# Design review: a minibinder for a Myxococcia DUF3467 protein

The target is a DUF3467 domain-containing protein from Myxococcia, possibly a single domain of it. The site consists of a beta strand, part of another, and nearby loops.

Target sequence: MHDDENTNSQPKRKKVKIEVDEAIAQGTYSNFGVVNHTDTEFVMDFIFVQPMDERAKVRSRIISSPRHAKRFLMALQDNVRRYEARFGPIEMPVGPPPNDPSVN

Starting minibinder, 66 residues: SNDNIQFVLLGPFPPKTFIRILKGLFKTATKIQKKKLIKLGEQFYSENPDPELAKIIEEGKADVAQ

In silico complex, binder last:
């Protein structure tokens, strides 16, 4: 850990520390999702639908560029592969068209 | 565009709850969105058979065929 200035003529940026507040650490329950995009943005909505409730509210909306949404997809895919290597395949239900579920 | 919308099951639902979701989304869905919702319904049905859900899916298919 080094906070000192080096001989570089440009000032160095301070280190970034990622912190999670207690309220955020509990997370947001979600059982339903909606993904959409425009030419410039991806919008990912995480929704919790309660039994017996007439309304479903978006609990979290994440907006990112197409490039960054693709990077997130790749990171998630890598994490799923690592999970399966350690704990075995995640079983998926039969349902999507046989060709390509992502085409939907 | 609304044709880009995709729907994802992120957790379990009682069949009654899922049926309410599907009916609600059908009210404002385009034809393309309704086709996607029908596929989602079939995915849910494969794990959670329910006669009312089967009826809703078949009615949706008939609507899209028109």
């Amino acid at each position: 850990m080094h906070d000192d200035e080096n001989t570089n003529s440009q000032p160095k940026r301070k280190k970034v520390k990622i912190e999670v507040d207690e309220a955020i650490a509990q997370g947001t329950y979600s059982n339903f999702g909606v993904v959409n995009h425009t030419d410039t943005e991806f919008v990912m909505d995480f929704i919790f639908v309660q039994p017996m409730d007439e309304r479903a509210k978006v609990r979290s909306r994440i907006i990112s560029s197409p490039r960054h949404a693709k990077r997130f997809l790749m990171a998630l895919q890598d994490n799923v592969r690592r999970y399966e290597a350690r704990f075995g395949p995640i079983e998926m239900p039969v349902g999507p068209p046989p060709n390509d579920p992502s085409v939907n | 565009s609304n044709d880009n919308i995709q729907f994802v099951l992120l957790g379990p639902f009682p069949p009654k709850t899922f049926i309410r979701i599907l009916k609600g989304l059908f009210k404002t869905a385009t034809k393309i969105q309704k086709k996607k919702l029908i596929k989602l319904g079939e995915q849910f049905y494969s794990e959670n058979p329910d006669p009312e859900l089967a009826k809703i899916i078949e009615e949706g298919k008939a609507d899209v065929a028109q």

The binder's strand pairs through backbone hydrogen bonds with target Gly33 and Val35, and the following loop lies against target Asn31. Its first two helices reach target Phe32, Val49, Pro51 and Pro93. Residues belong to the binder unless marked as the target's.

All structures and effects here are computed: each verdict rests on a predicted interface, with nothing measured in an assay. Each round mutates the incumbent, the best design so far.

## Round 1: Positions 8, 17 and 39

The mutations are Val8 to Ser, Thr17 to Ile and Lys39 to His. Val8 pairs with and rests on target Gly33, Thr17 in the first helix touches target Pro51, and Lys39 in the second has no lasting contact. The predicted effect is strongly negative. No reliable bound arrangement emerges, perhaps because serine favors a strand less than valine does, though the other mutations may contribute.

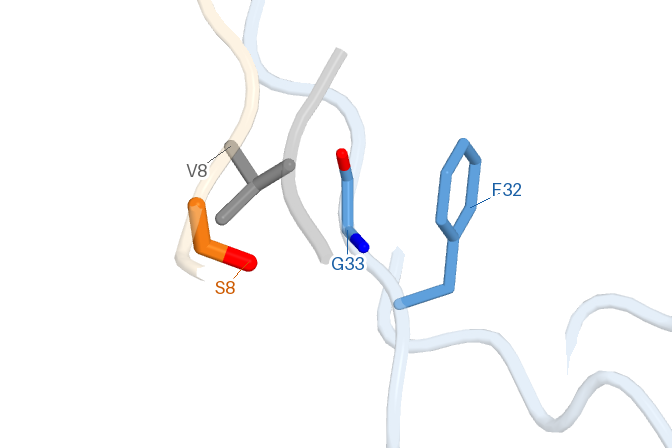
Val8 to Ser beside target Phe32 and Gly33, with the old side chain gray, the new one orange and target residues blue. Only one of the repeated predictions is pictured each time, with dashes for its possible hydrogen bonds; a bond that most other predictions lack is treated as absent in the text.

## Round 2: Positions 11 and 36

Gly11 to Gln alters a loop residue whose backbone bonds to target Asn31, while Lys36 to Tyr lies off the interface in the second helix. The variant scores far below the starting design. Its placement is uncertain, and one possibility is that the loop needs a backbone shape that glycine adopts most easily.

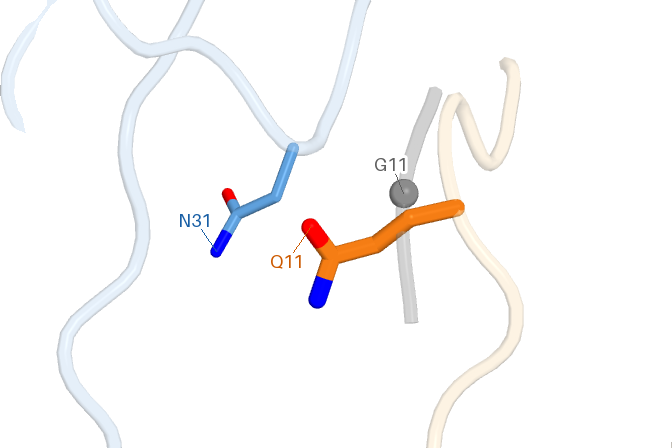
Gly11 to Gln beside target Asn31.

## Round 3: Positions 5 and 6

Two strand residues change, Ile5 to Arg and Gln6 to Asp. Ile5 touches target Asn36 and bonds to it through its backbone, and Gln6 pairs with target Val35. Together the mutations are predicted to boost binding, and both enter the incumbent. Arg5 lacks that hydrogen bond but lies across target Val34 and Asn36, while Asp6 keeps the pairing. The wider reach may help, but neither mutation is tested alone.

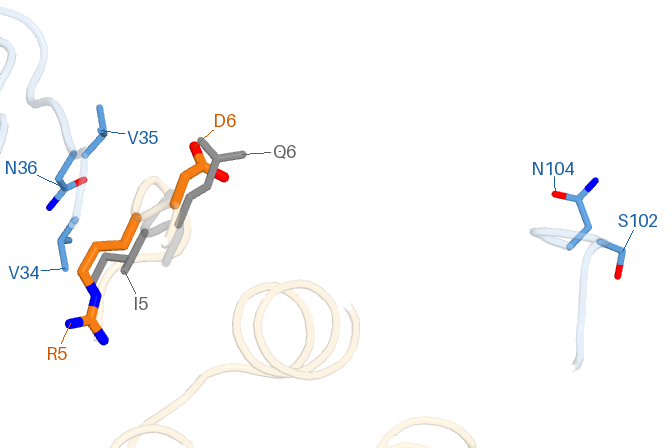
Ile5 to Arg and Gln6 to Asp with target Val34, Val35 and Asn36.

## Round 4: Positions 11 and 13

Gly11 to Leu and Phe13 to Tyr both fall in the loop, where the glycine bonds to target Asn31 and the phenylalanine leans on it. This pair scores below the incumbent. Leu11 touches target Tyr29 and Asn31, and Tyr13 hydrogen bonds to the latter, but the backbone bond at position 11 disappears and Pro14 leaves target Pro51. The added contacts seem not to repay a disturbed loop.

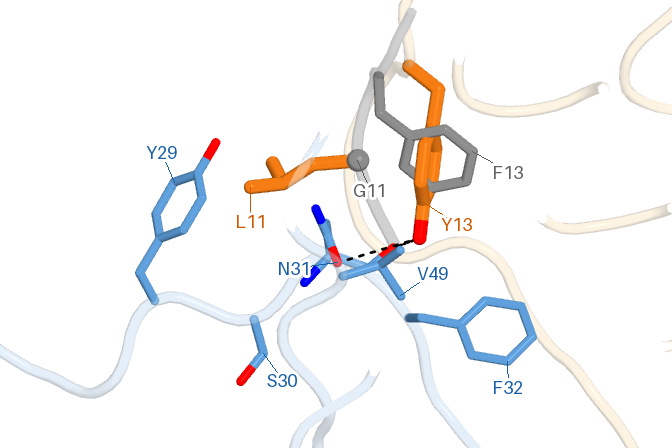
Gly11 to Leu and Phe13 to Tyr near target Tyr29, Asn31 and Val49.

## Round 5: Positions 6 and 40

Asp6 to Leu comes with Leu40 to Phe. Asp6 pairs with target Val35, and Leu40 reaches target Phe32 from the second helix. The combination is predicted to destabilize the complex severely. With no dependable structure to inspect, crowding by the larger ring and loss of the aspartate are both plausible causes.

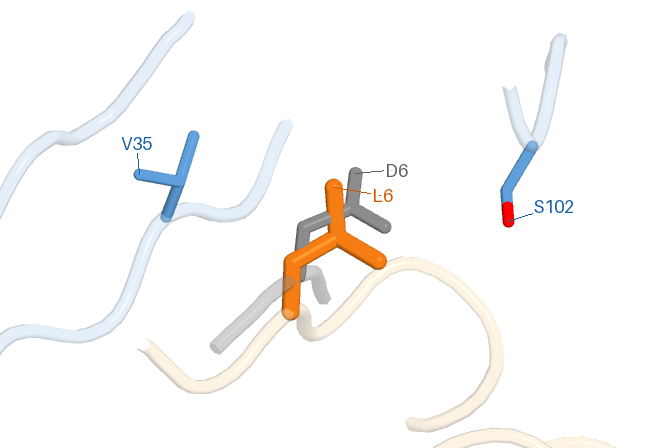
Asp6 to Leu with target Val35 and Ser102.

## Round 6: Positions 10 and 42

This round makes Leu10 to Phe and Glu42 to Lys. Leu10, in the loop, nestles among target Ser30, Asn31, Phe32, Gly33 and Phe46, while Glu42 in the second helix grazes target Pro98. The predicted effect is negative. Phe10 keeps the same neighbors and backbone bond, but Val8 no longer rests on target Gly33, and Lys42 has no lasting contact. The bulkier ring may nudge the adjoining strand.

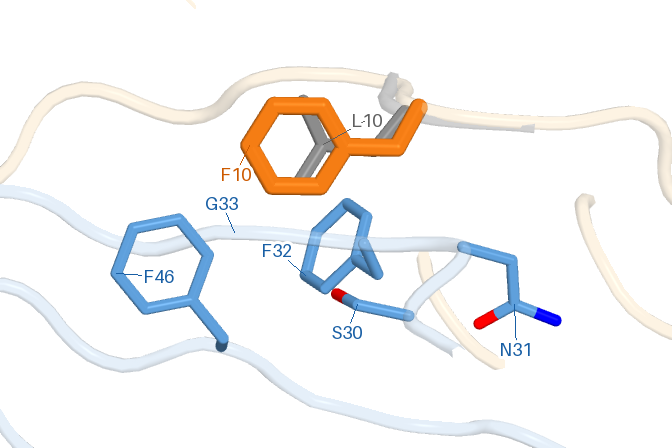
Leu10 to Phe among target Ser30, Asn31, Phe32, Gly33 and Phe46.

## Round 7: Positions 7 and 10

Phe7 to Val changes the strand residue covering target Phe32 and Val34, and Leu10 to Lys changes the one seated by target Phe32 and Phe46. Binding is predicted to diminish sharply. The binder finds no convincing position, probably because valine covers less surface, lysine brings charge to a largely nonpolar spot, or both.

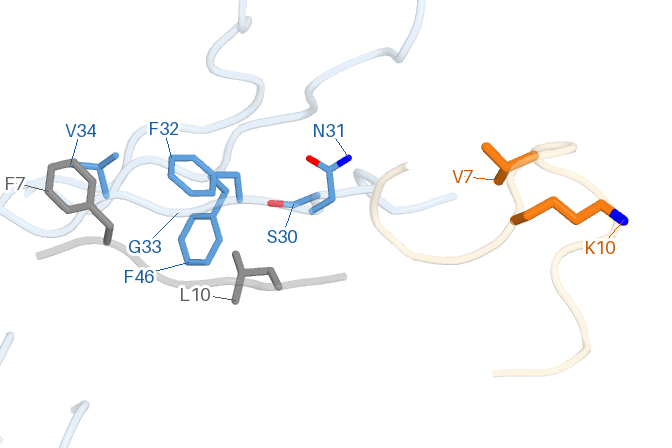
Phe7 to Val and Leu10 to Lys, overlaid on the earlier design's pose, with target Phe32, Val34 and Phe46.

## Round 8: Positions 7, 21 and 47

The mutations are Phe7 to Met, Ile21 to Thr and Glu47 to Arg. Phe7 covers target Phe32 and Val34, Ile21 in the first helix meets target Val49, and Glu47 in the second meets target Pro93. The predicted effect is roughly neutral, so the incumbent stays. Met7 retains only target Phe32, Thr21 just brushes target Val49, and Arg5 leaves target Asn36. Meanwhile Arg47 adds a salt bridge to target Glu91, and Pro12 replaces Gly11 in bonding to target Asn31. Gains and losses may cancel.

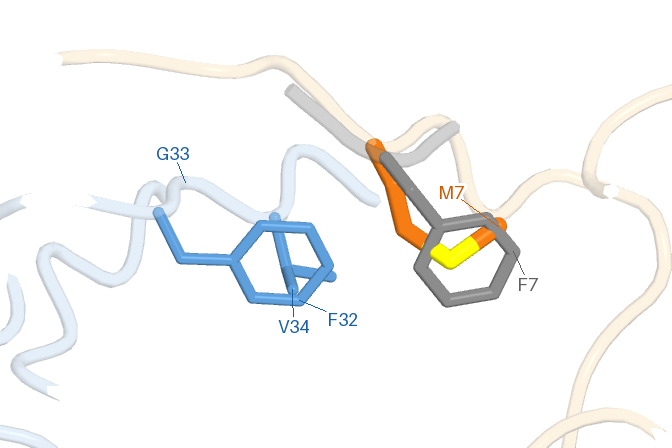
Phe7 to Met with target Phe32, Gly33 and Val34.

## Round 9: Positions 8 and 11

Val8 to Tyr and Gly11 to Tyr replace residues whose backbones bond to target Gly33 and Asn31, respectively. The result scores far below the incumbent. No clear binding mode remains, suggesting that one or both rings fit poorly where the backbones run close together.

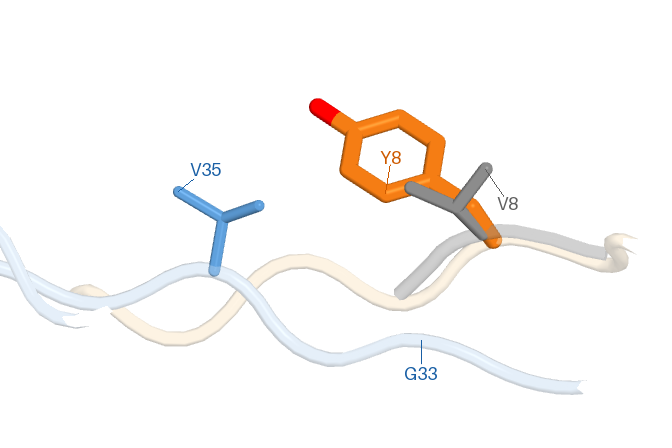
Val8 to Tyr beside target Gly33 and Val35.

## Round 10: Positions 5 and 48

Arg5 to Thr changes the side chain lying over target Val34 and Asn36, and Asn48 to Lys changes a loop residue off the interface. The predicted effect is positive, and both mutations are carried forward. Thr5 hydrogen bonds to target Asn36, and Asn4 gains a backbone bond with target His37. Threonine's preference for strands may help extend the pairing, although Lys48, still out of contact, could contribute indirectly.

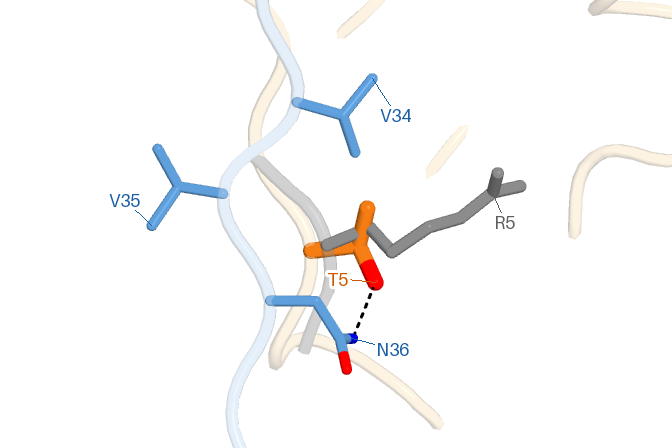
Arg5 to Thr with target Val34, Val35 and Asn36.

## Round 11: Positions 6 and 17

Next come Asp6 to Val, at the residue paired with target Val35, and Thr17 to Met, at the one touching target Pro51. They are predicted to diminish binding. Val6 stays paired and Met17 spreads over target Val49, Gln50 and Pro51, yet Asn4 loses its backbone pairing with target His37 and Leu40 leaves target Phe32. Either mutation might shift how the binder sits.

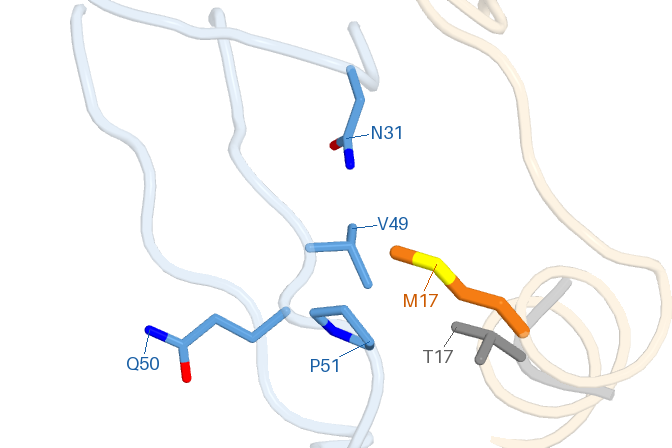
Thr17 to Met near target Val49, Gln50 and Pro51.

## Round 12: Positions 13 and 25

Phe13 to Tyr returns, now with Leu25 to Lys. In this incumbent Phe13 touches target Asn31, Phe32 and Val49, and Leu25 meets target Phe32 from the first helix. A large negative effect is predicted, with no trustworthy bound structure. Both mutations add polarity around the target's aromatic ring, which probably prefers nonpolar neighbors.

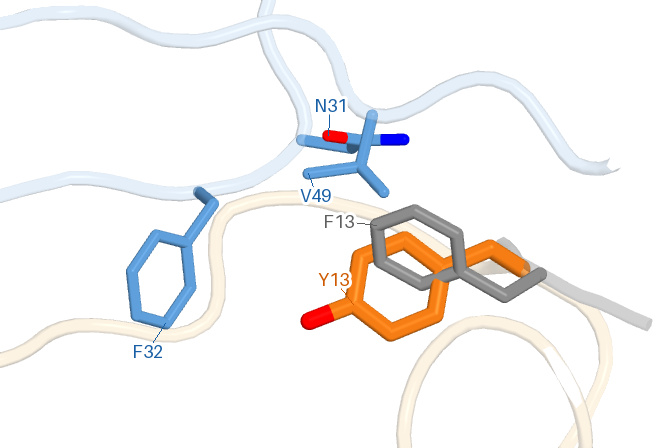
Phe13 to Tyr with target Asn31, Phe32 and Val49.

## Round 13: Positions 10, 12 and 13

The loop takes Leu10 to Tyr, Pro12 to Glu and Phe13 to Arg. Leu10 and Phe13 both contact target Asn31 and Phe32, among others, while Pro12 skims target Tyr29. The set is predicted to destabilize the complex greatly. Its contacts cannot be read with confidence, but replacing nonpolar packing and a rigid proline with polar groups may undo the loop's fit.

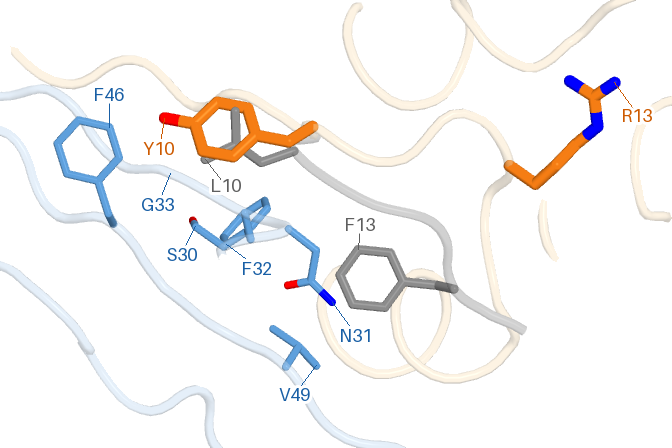
Leu10 to Tyr and Phe13 to Arg near target Asn31, Phe32, Phe46 and Val49.

## Round 14: Positions 7, 16 and 47

Phe7 to Ser is joined by Lys16 to Tyr and Glu47 to Gln. Phe7 lies on target Phe32 and Val34, Lys16 in the first helix has no regular partner, and Glu47 touches target Pro93. The variant scores far below the incumbent and has no well-defined placement. Since the round with methionine at position 7 is neutral, the likeliest cause is the loss of nonpolar bulk there.

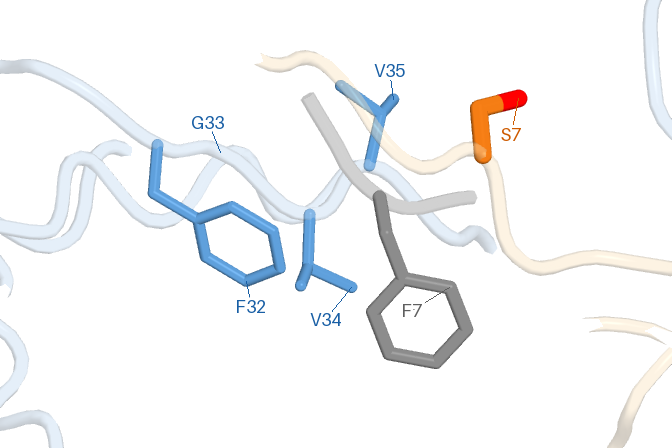
Phe7 to Ser beside target Phe32 and Val34.

## Round 15: Positions 9, 40 and 47

This variant carries Leu9 to Val, Leu40 to Glu and Glu47 to Arg. Leu9 in the strand lightly contacts target Asn31 and Phe32, Leu40 meets target Phe32, and Glu47 meets target Pro93. Binding is predicted to diminish greatly, and the bound geometry is unresolved. Arg47 also appears in the neutral round 8, so suspicion falls on the charge at position 40 or the shorter Val9.

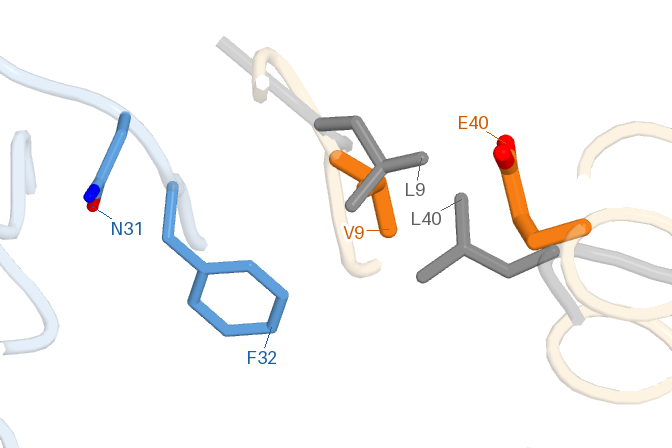
Leu9 to Val and Leu40 to Glu with target Asn31 and Phe32.

## Round 16: Positions 5 and 43

Thr5 to Tyr replaces the hydrogen bond partner of target Asn36, and Gln43 to Asn shortens a second-helix residue resting on target Pro93. The predicted effect is strongly negative. Tyr5 lies on target Val34 and Asn36 without that bond, and Asn43 only grazes target Gly95. Asn4 also loses its backbone pairing with target His37 and Leu10 leaves target Gly33, suggesting that the strand loosens at both ends.

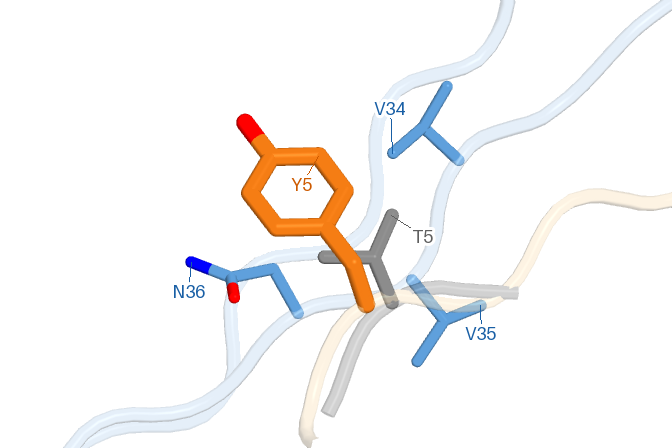
Thr5 to Tyr with target Val34, Val35 and Asn36.

## Round 17: Positions 13, 21 and 54

The mutations are Phe13 to Met, Ile21 to Leu and Ala54 to Lys. Phe13 touches target Asn31, Phe32 and Val49, Ile21 touches target Val49, and Ala54 lies off the interface in the third helix. The variant scores far above the incumbent and replaces it. Met13 keeps target Asn31 and Val49, while Leu21 spans target Val49 and Phe32. Arg20 gains a hydrogen bond to the backbone of target Asp53, although Leu40 leaves target Phe32. The reshaped nonpolar side chains may seat the first helix better, but the credit belongs to the set.

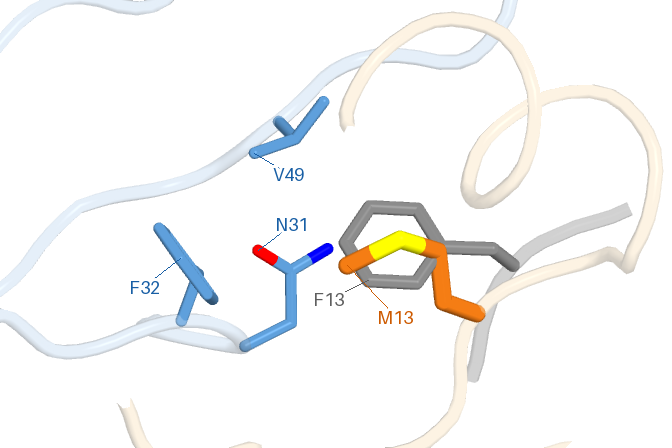
Phe13 to Met with target Asn31, Phe32 and Val49.

## The resulting design

The round 17 variant is the best overall and scores far above the start, with a confidently predicted interface. It carries Ile5 to Thr, Gln6 to Asp, Phe13 to Met, Ile21 to Leu, Asn48 to Lys and Ala54 to Lys.

Final sequence: SNDNTDFVLLGPMPPKTFIRLLKGLFKTATKIQKKKLIKLGEQFYSEKPDPELKKIIEEGKADVAQ

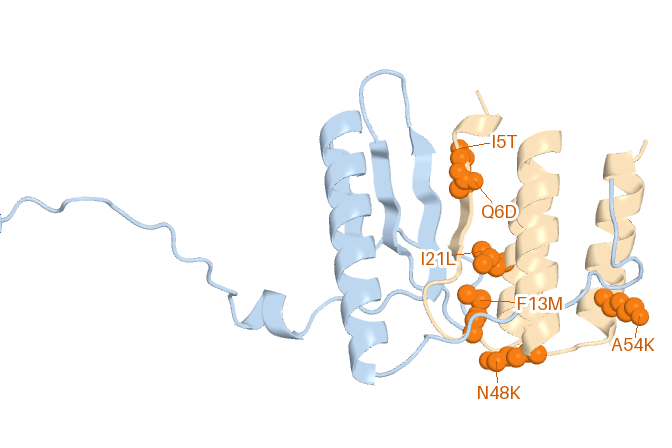
The final complex, with the target pale blue, the binder pale orange and side chains that differ from the start as orange spheres.

## What this target wants

Every round combines mutations, so preferences at single positions are inferences. The predictions favor backbone pairing along target Asn31 to His37, supplied by Asn4, Asp6, Val8, Leu10 and Gly11. Threonine suits position 5, where it bonds to target Asn36. Position 8 appears to want a compact strand former, position 10 a leucine, and position 11 glycine.

They also favor nonpolar cover for target Phe32, Val34 and Val49: a large hydrophobic residue at position 7, methionine at 13 together with leucine at 21, and leucine at 25. At the rim, Thr17 rests on target Val49 and Pro51, Arg20 bonds to the backbone of target Pro51 and Asp53, and Glu47 touches target Pro93.

The predictions argue against aromatic rings at positions 5, 8 and 10, larger residues at 11, small ones at 7, and nonpolar replacements at 6 or 17. Above all, they disfavor charge around target Phe32: every variant with a charged residue at position 10, 13, 25 or 40 scores far below its incumbent.